A phenylalanine on one helix of the target, the transcription antitermination protein NusB from Rickettsia massiliae, offers its aromatic ring to several side chains of an 84-residue minibinder at once.

Target sequence: MSSNKINKKSIARIAAVQAIYQNILQNNDDMDDIMQNVLSFYQNNNSITDLPENLKISLSISHFKMLVKSVFENINKLDEIIDNHLTNDKDPAHMPILLRALLRVSICELLFCPTTPAKVVINEYTDIANDMLNEHEIGFVNSVLDKIAKEHTRLI

Starting binder: MRRLFFLMLWNIISNVDDMKRMLDEFGESRLAVVEDEEKREEIEELVEEMEEIVKEFETADEEERNELKNEFVDKMEEIWDIVR

This is the structural model for those sequences.
């Protein structure tokens, strides 16, 4: 049933990417403030997505909070992984904020959420990338996640 | 889900610096991959319009700011539609 309905974890992943985007954009490290702002949007903003025109949206609050908290706890490691996948001629400081936010969340779920199968993580974040990023960035996300999934499996 | 993401971006914007950073990141990322000259010109016009919105935002009151945020996010979505 979950595959043919609004997936609360899929929405939580989108919301987590948006939270990390806000963290980077505003240079705001107040995780609780960011999470409250995002959750408040859903709780008070059924009116923004307002009508039941396929937009009855709810998110898994627990999955959202877990993702955001895990990213904040591991930011330096996540950024190191991200930056190590860039070619030598790319400046990490010039990575688009949305791409970095998506990579932080997706790599974090891949590495630190053992109950989410790697194939699910890759598919979910590729779908999100399809909605938010250009084709080169989508390819990069998929390549990075595939490589990490292979390396993680071999290390176990 | 794309429309929801742009509405969340709307909610994030709290000052003119937020708008400026979004415009710089979003405009640069989308122009860099567009080779069609007509599409590039359309995006450049939208970016110029968004730059004017940013200028107006600096002196706008709260009600005007909400309208400017609506326009800003709508133009971000227009750029995305051109690129896809």
């Amino acid at each position: 049933m979950s595959s043919n309905k609004i997936n609360k974890k899929s929405i939580a992943r989108i919301a987590a990417v948006q939270a990390i985007y806000q963290n980077i954009l505003q240079n705001n490290d107040d995780m609780d403030d960011i999470m409250q702002n995002v959750l408040s949007f859903y709780q008070n903003n059924n009116s923004i997505t307002d009508l039941p025109e396929n937009l009855k949206i709810s998110l898994s609050i627990s999955h959202f909070k877990m993702l955001v908290k895990s990213v904040f706890e591991n930011i330096n490691k996540l950024d190191e992984i991200i930056d190590n996948h860039l070619t030598n001629d790319k400046d990490p400081a010039h990575m688009p904020i949305l791409l970095r936010a998506l990579l932080r969340v997706s790599i974090c779920e891949l590495l630190f959420c053992p109950t989410t199968p790697a194939k699910v993580v890759i598919n979910e974040y590729t779908d999100i990338a399809n909605d938010m990023l250009n084709e080169h960035e989508i390819g990069f996300v998929n390549s990075v996640l595939d490589k990490i999934a292979k390396e993680h499996t071999r290390l176990i | 889900m794309r429309r929801l993401f742009f509405l969340m971006l709307w909610n994030i914007i709290s000052n003119v610096d937020d708008m400026k950073r979004m415009l710089d990141e979003f405009g640069e990322s989308r122009l860099a991959v567009v080779e069609d000259e007509e599409k590039r010109e359309e995006i450049e016009e939208l970016v110029e319009e968004m730059e004017e919105i940013v200028k107006e935002f600096e002196t706008a009151d709260e009600e005007e700011r909400n309208e400017l945020k609506n326009e800003f996010v709508d133009k971000m979505e227009e750029i995305w539609d051109i690129v896809r």

That ring is target Phe41, met by Leu4, Leu7, Met8 and Asn11 on binder helix 1. Helix 2 reaches target Leu25 and Ile97, and helix 4 meets target Met132. All structures and binding outcomes here are computed, and none has been checked by experiment. Each variant is made from the working design, the best so far, and compared with it.

## Variant 1: positions 8 and 80

Binder Met8 rests against target Gln18 and Phe41, while Trp80, on helix 4, covers target Met132 and Leu133. Is binding enhanced by Met8Lys+Trp80Tyr?

Prediction: No, diminished. The binder shifts, Lys8 lies against target Phe41 and Tyr42, and Tyr80 hydrogen-bonds to the target's Met132 backbone. Putting a charge in a largely nonpolar spot may be costly, though either mutation could be responsible. Neither is kept.

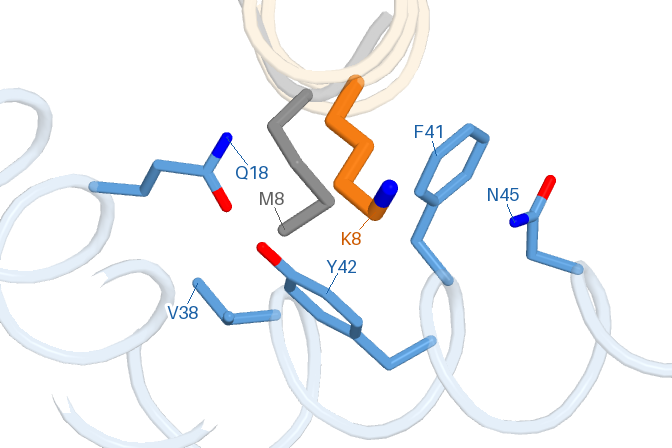
Met8Lys, with the old side chain in gray, the new in orange, and target residues including Gln18, Phe41 and Tyr42 in blue. Dashes in these pictures mark polar contacts in a single prediction; a bond that most other predictions lack is treated as absent in the text.

## Variant 2: position 4

Binder Leu4 sits against the rings of target Phe41 and Tyr42. Does the Leu4Arg variant bind more tightly or more loosely than the working design?

Prediction: More loosely. Arg4 leaves both rings for target Ile57, and binder Met8 loses target Phe41. A long, charged side chain probably covers this aromatic patch less well, and leucine stays.

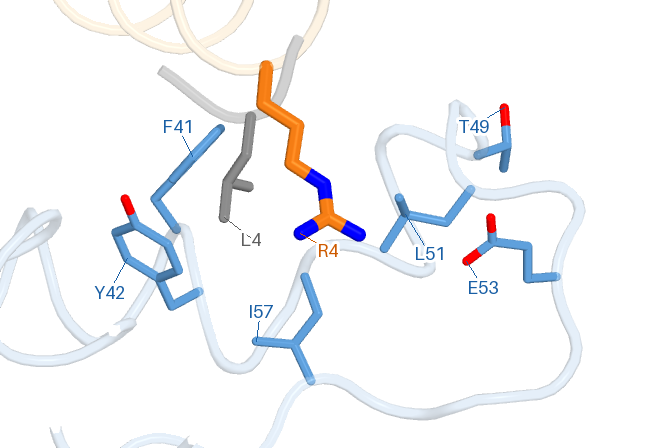
Leu4Arg with target Phe41, Tyr42 and Ile57.

## Variant 3: positions 1 and 14

In the binder's loops, Met1 touches target Ile14 and Ser14 grazes target Gln26. Would you expect Met1Trp+Ser14Asp to help the binder engage?

Prediction: No, it should hinder engagement. Trp1 spreads over target Ile11, Ile14 and Asp131, but Asp14 finds no lasting partner. Binder Leu4 loses target Tyr42, and binder Asp18 no longer nestles against target Leu25 and Gln26. Those losses may outweigh the gains, and the pair is dropped.

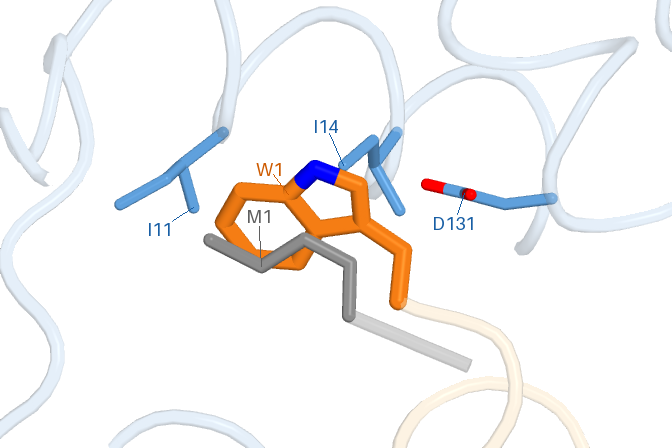
Met1Trp with target Ile11, Ile14 and Asp131.

## Variant 4: positions 18 and 80

Binder Asp18, on helix 2, touches target Leu25 and hydrogen-bonds to target Gln26, while binder Trp80 covers target Met132 and Leu133. Is Asp18Gln+Trp80Pro a favorable change?

Prediction: No, unfavorable. The binder cannot be placed reliably, so its new contacts are unknown. Proline lacks the backbone NH that a helix uses and may disrupt helix 4, but its effect cannot be separated from that of Gln18. Both are discarded.

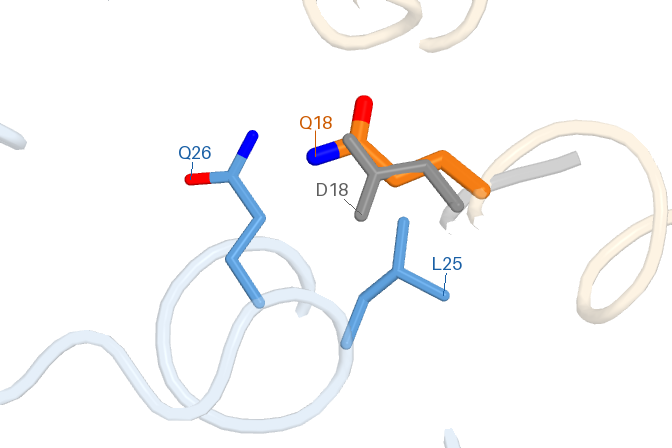
Asp18Gln with target Leu25 and Gln26.

## Variant 5: position 25

Binder Glu25, on helix 2, lies against target Pro96 and Ile97 and hydrogen-bonds to the latter's backbone. Is binding enhanced by Glu25Asp?

Prediction: Yes, enhanced. Asp25 keeps the same contacts with one less methylene, and binder Ser29 now reaches target Pro96. The shorter side chain plausibly gives up less freedom in making the same bond, or lets the helix settle closer. Glu25Asp enters the working design.

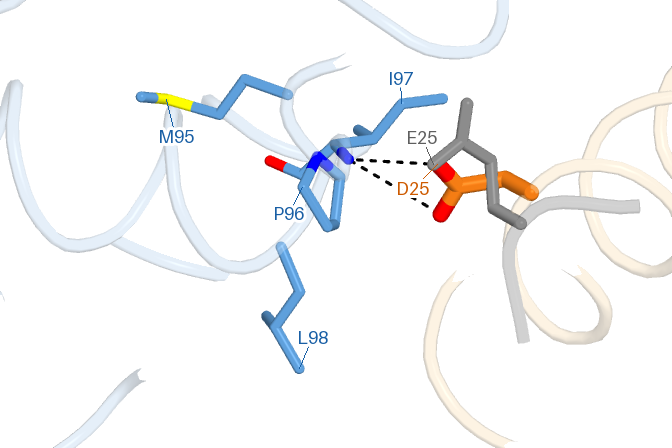
Glu25Asp with target Met95, Pro96, Ile97 and Leu98.

## Variant 6: position 5

Binder Phe5, on helix 1, contacts target Gln18, Leu98 and Met132. Can you tell whether Phe5Met makes binding tighter or looser?

Prediction: Neither; it binds about as well. Met5 keeps target Met132 and exchanges the other two partners for target Asp131. A flexible nonpolar chain seems an adequate substitute for the ring. The working design is unchanged.

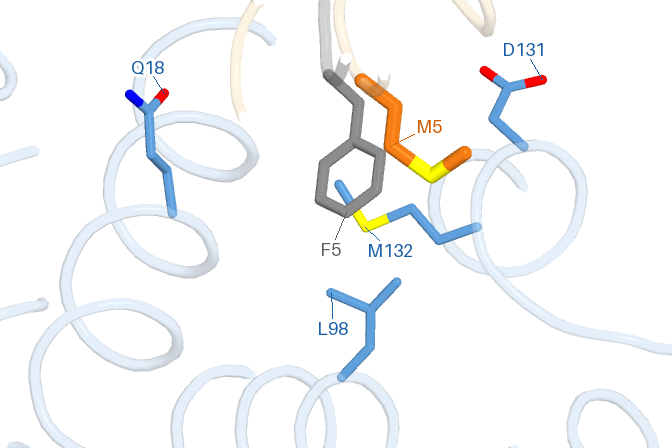
Phe5Met with target Gln18, Leu98, Asp131 and Met132.

## Variant 7: positions 5 and 80

Binder Phe5 has the same three partners, while binder Trp80 now touches target Asp131 and Met132 and hydrogen-bonds to the former's backbone. Should Phe5Met+Trp80Phe help engagement?

Prediction: No, engagement seems unaffected. Met5 meets target Leu98 and Met132, and Phe80 lies along target Met132, Leu133 and Asn134. Phenylalanine's ring cannot donate a hydrogen bond, which suggests that nonpolar coverage matters more here. The pair is not adopted.

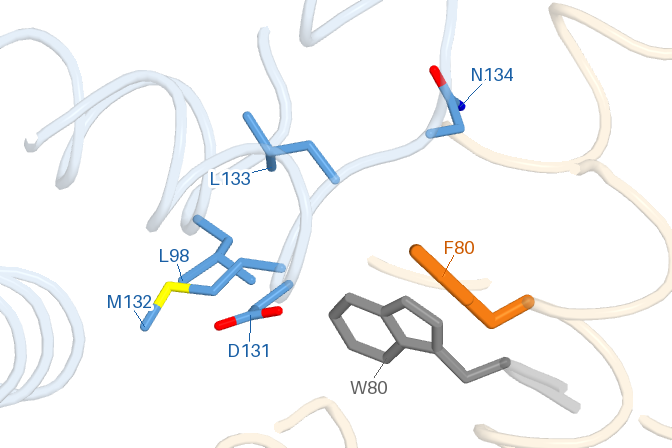
Trp80Phe with target Asp131, Met132, Leu133 and Asn134.

## Variant 8: position 22

Binder Met22, on helix 2, leans on target Tyr21 and Leu25. Would you call Met22Leu favorable for binding?

Prediction: No, unfavorable. Leu22 keeps both partners, but binder Asp25 loses target Pro96, and binder Arg30 loses its bond to the target's Met132 backbone. The local contacts do not explain the decline, though leucine's particular shape may nudge helix 2. Methionine stays.

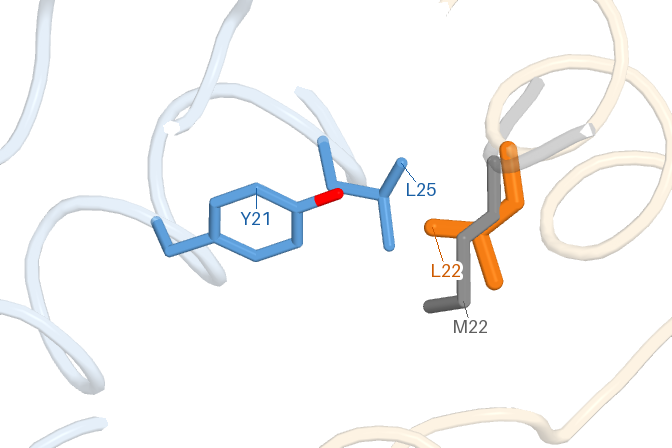
Met22Leu with target Tyr21 and Leu25.

## Variant 9: positions 5 and 27

Binder Phe5 still touches target Gln18, Leu98 and Met132, whereas Gly27, on helix 2, has no consistent target partner. Is binding enhanced by Phe5Met+Gly27Ala?

Prediction: Yes, slightly enhanced. Met5 contacts target Leu98 and Met132, and Ala27 stays off the interface. Since Phe5Met alone is neutral, the small gain points to alanine, at least in this pairing, perhaps because it steadies a helix better than glycine does. Both mutations are carried forward.

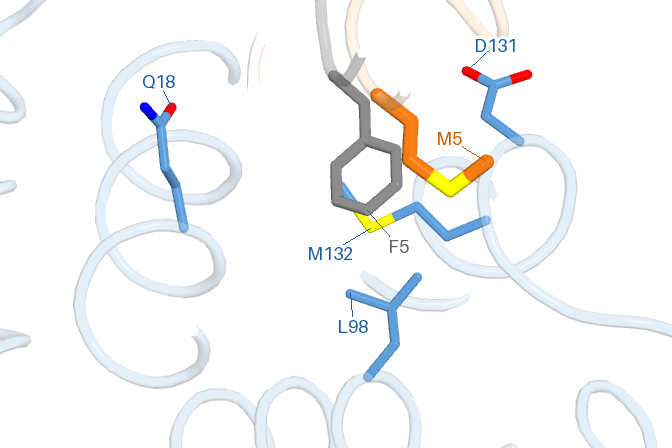
Phe5Met with target Gln18, Leu98 and Met132.

## Variant 10: positions 28 and 80

Binder Glu28, on helix 2, hydrogen-bonds to target His94, and binder Trp80 rests on target Met132 and Leu133. Does Glu28Leu+Trp80Phe bind more tightly or more loosely than the working design?

Prediction: Neither; it holds about as well. Leu28 only brushes target His94, and Phe80 keeps target Met132. The hydrogen bond may be dispensable, or its loss offset as binder Leu4 and Met8 regain target Tyr42 and Phe41, respectively. Neither mutation is kept.

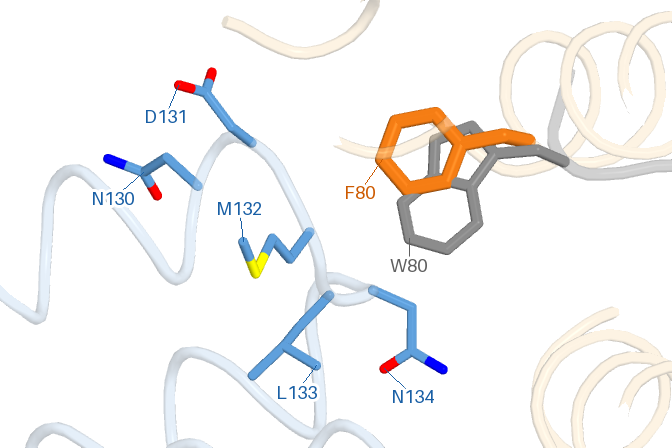
Trp80Phe with the target stretch from Asn130 to Asn134.

## Variant 11: position 22

Binder Met22 spans target Tyr21 and Leu25. Would you expect Met22Val to help?

Prediction: No, engagement looks unchanged. The shorter Val22 reaches only target Leu25. Leucine kept both partners yet fared worse in an earlier working design, so these contacts alone do not explain the position's preferences. Met22 remains.

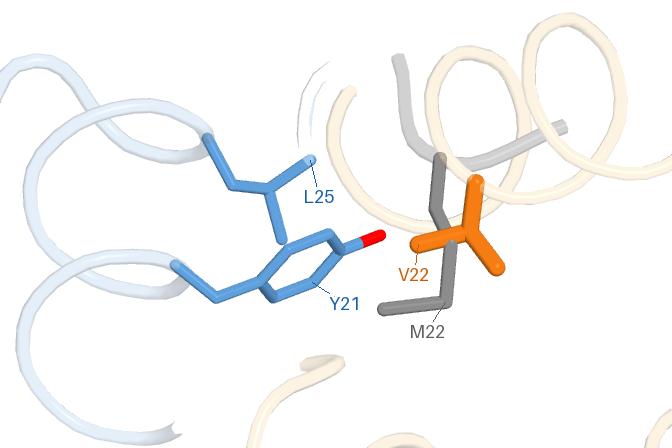
Met22Val with target Tyr21 and Leu25.

## Variant 12: positions 70 and 80

On binder helix 4, Asn70 makes no persistent target contact, and Trp80 covers target Met132 and Leu133. Could you say whether Asn70Thr+Trp80Phe is favorable?

Prediction: Neutral, neither favorable nor harmful. Thr70 also lacks a partner, and Phe80 retains both of tryptophan's. The smaller ring again appears sufficient for this nonpolar surface, but the working design stands.

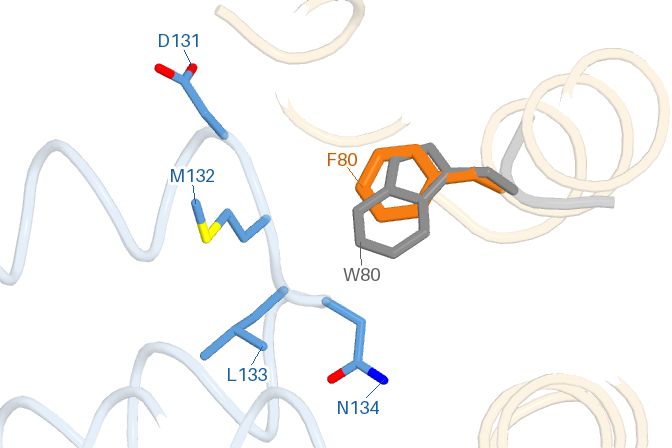
Trp80Phe with target Met132, Leu133 and their neighbors.

## Variant 13: positions 4 and 7

Binder Leu4 now contacts target Ile14, Phe41 and Leu55, and binder Leu7 contacts target Phe41 and Thr49. Is binding enhanced by Leu4Phe+Leu7Ala?

Prediction: No, diminished. Phe4 reaches target Phe41, Tyr42, Leu51 and Ile57, but Ala7 scarcely meets target Phe41, and binder Met22 loses target Tyr21 and Leu25. Alanine may leave a gap, or the bulkier ring may tilt the binder. Both leucines stay.

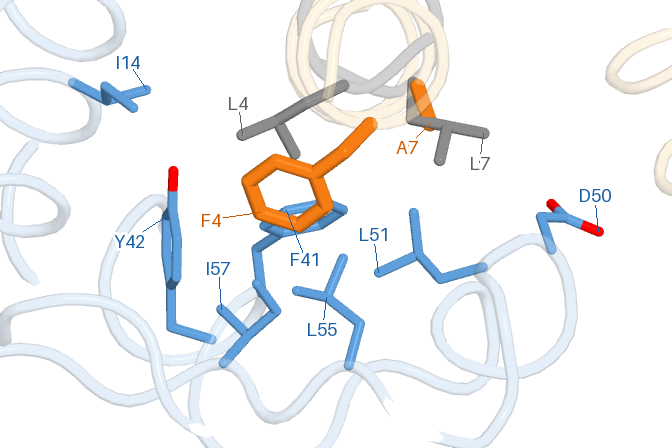
Leu4Phe+Leu7Ala with target Phe41, Tyr42, Leu51 and Ile57.

## Variant 14: positions 8 and 28

Binder Met8 sits against target Gln18 and Met132, and binder Glu28 bonds to target His94. Does Met8Lys+Glu28His tighten or loosen binding?

Prediction: It loosens binding greatly. Lys8 turns to target Ile48 and hydrogen-bonds to target Tyr42, while His28 hardly reaches target His94. The binder shifts, and its Arg21 loses a bond to the target's Leu25 backbone. Both variants containing Lys8 move and fare worse, making the charge a likely culprit, though it is never tested alone. The pair is rejected.

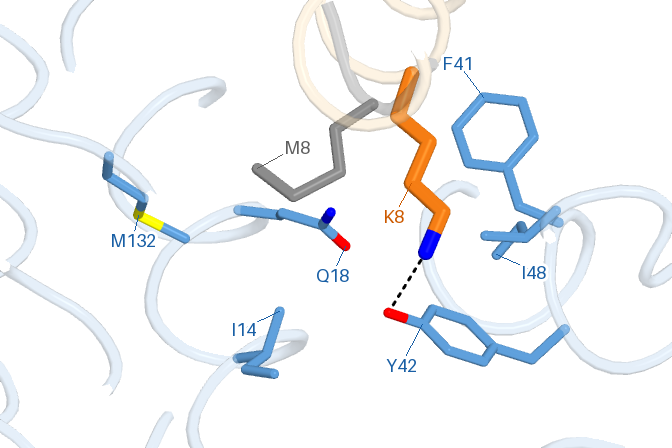
Met8Lys with target Gln18, Tyr42, Ile48 and Met132.

## Variant 15: positions 10 and 30

Binder Trp10, on helix 1, touches target Ile48, and Arg30, on helix 2, forms a salt bridge with target Glu137. Would you expect Trp10Arg+Arg30Met to help the binder engage?

Prediction: Yes, it should help. Arg10 has no stable target partner and Met30 merely skims target Asn134, so their own contacts do not explain the gain. Elsewhere, binder Arg3, Leu4 and Met8 pick up target Leu51, Tyr42 and Phe41, respectively, suggesting that helix 1 seats better. Both mutations are kept, and neither can be credited alone.

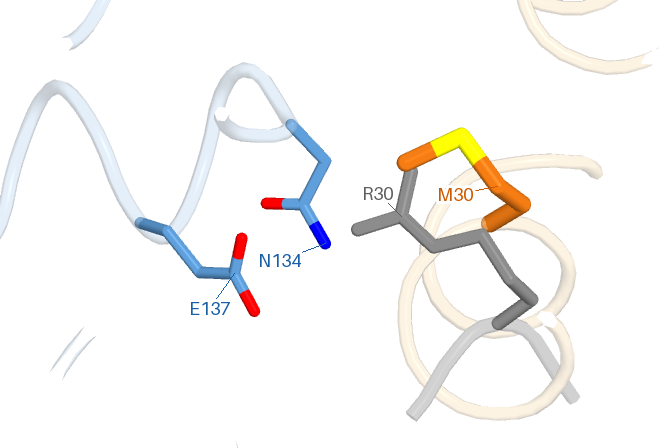
Arg30Met with target Asn134 and Glu137.

## What this target wants

The best design carries Phe5Met+Trp10Arg+Glu25Asp+Gly27Ala+Arg30Met. It is predicted to bind far better than the start, with a confidently modelled interface.

Final binder: MRRLMFLMLRNIISNVDDMKRMLDDFAESMLAVVEDEEKREEIEELVEEMEEIVKEFETADEEERNELKNEFVDKMEEIWDIVR

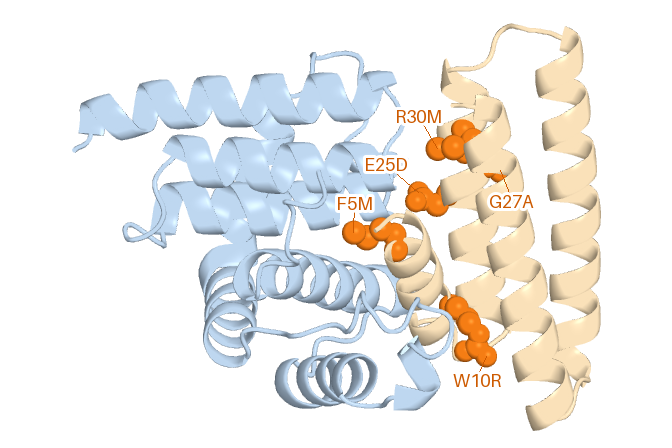
The final complex, with the target in pale blue, the binder in pale orange and the side chains that differ from the start as orange spheres.

The predictions favor a nonpolar face on binder helix 1: Leu4, Leu7 and Met8 around target Phe41, with Leu9 and Ile12 against target Tyr21. Beside target Met132, binder position 5 accepts methionine or phenylalanine, and position 80 accepts tryptophan or phenylalanine.

On helix 2, they favor aspartate over glutamate at position 25, bonding to the target's Ile97 backbone. Binder Asp18 and Arg21 supply hydrogen bonds to target Gln26 and the target's Leu25 backbone, while position 22 takes methionine or valine. Alanine at 27 may help a little, and Arg10 with Met30 is preferred even at the cost of a salt bridge.

The predictions argue against positive charge at binder position 4 and probably 8, leucine at 22, and the pairs Leu4Phe+Leu7Ala, Met1Trp+Ser14Asp and Asp18Gln+Trp80Pro. A side chain that touches more of the target is no advantage if the rest of the interface loosens around it.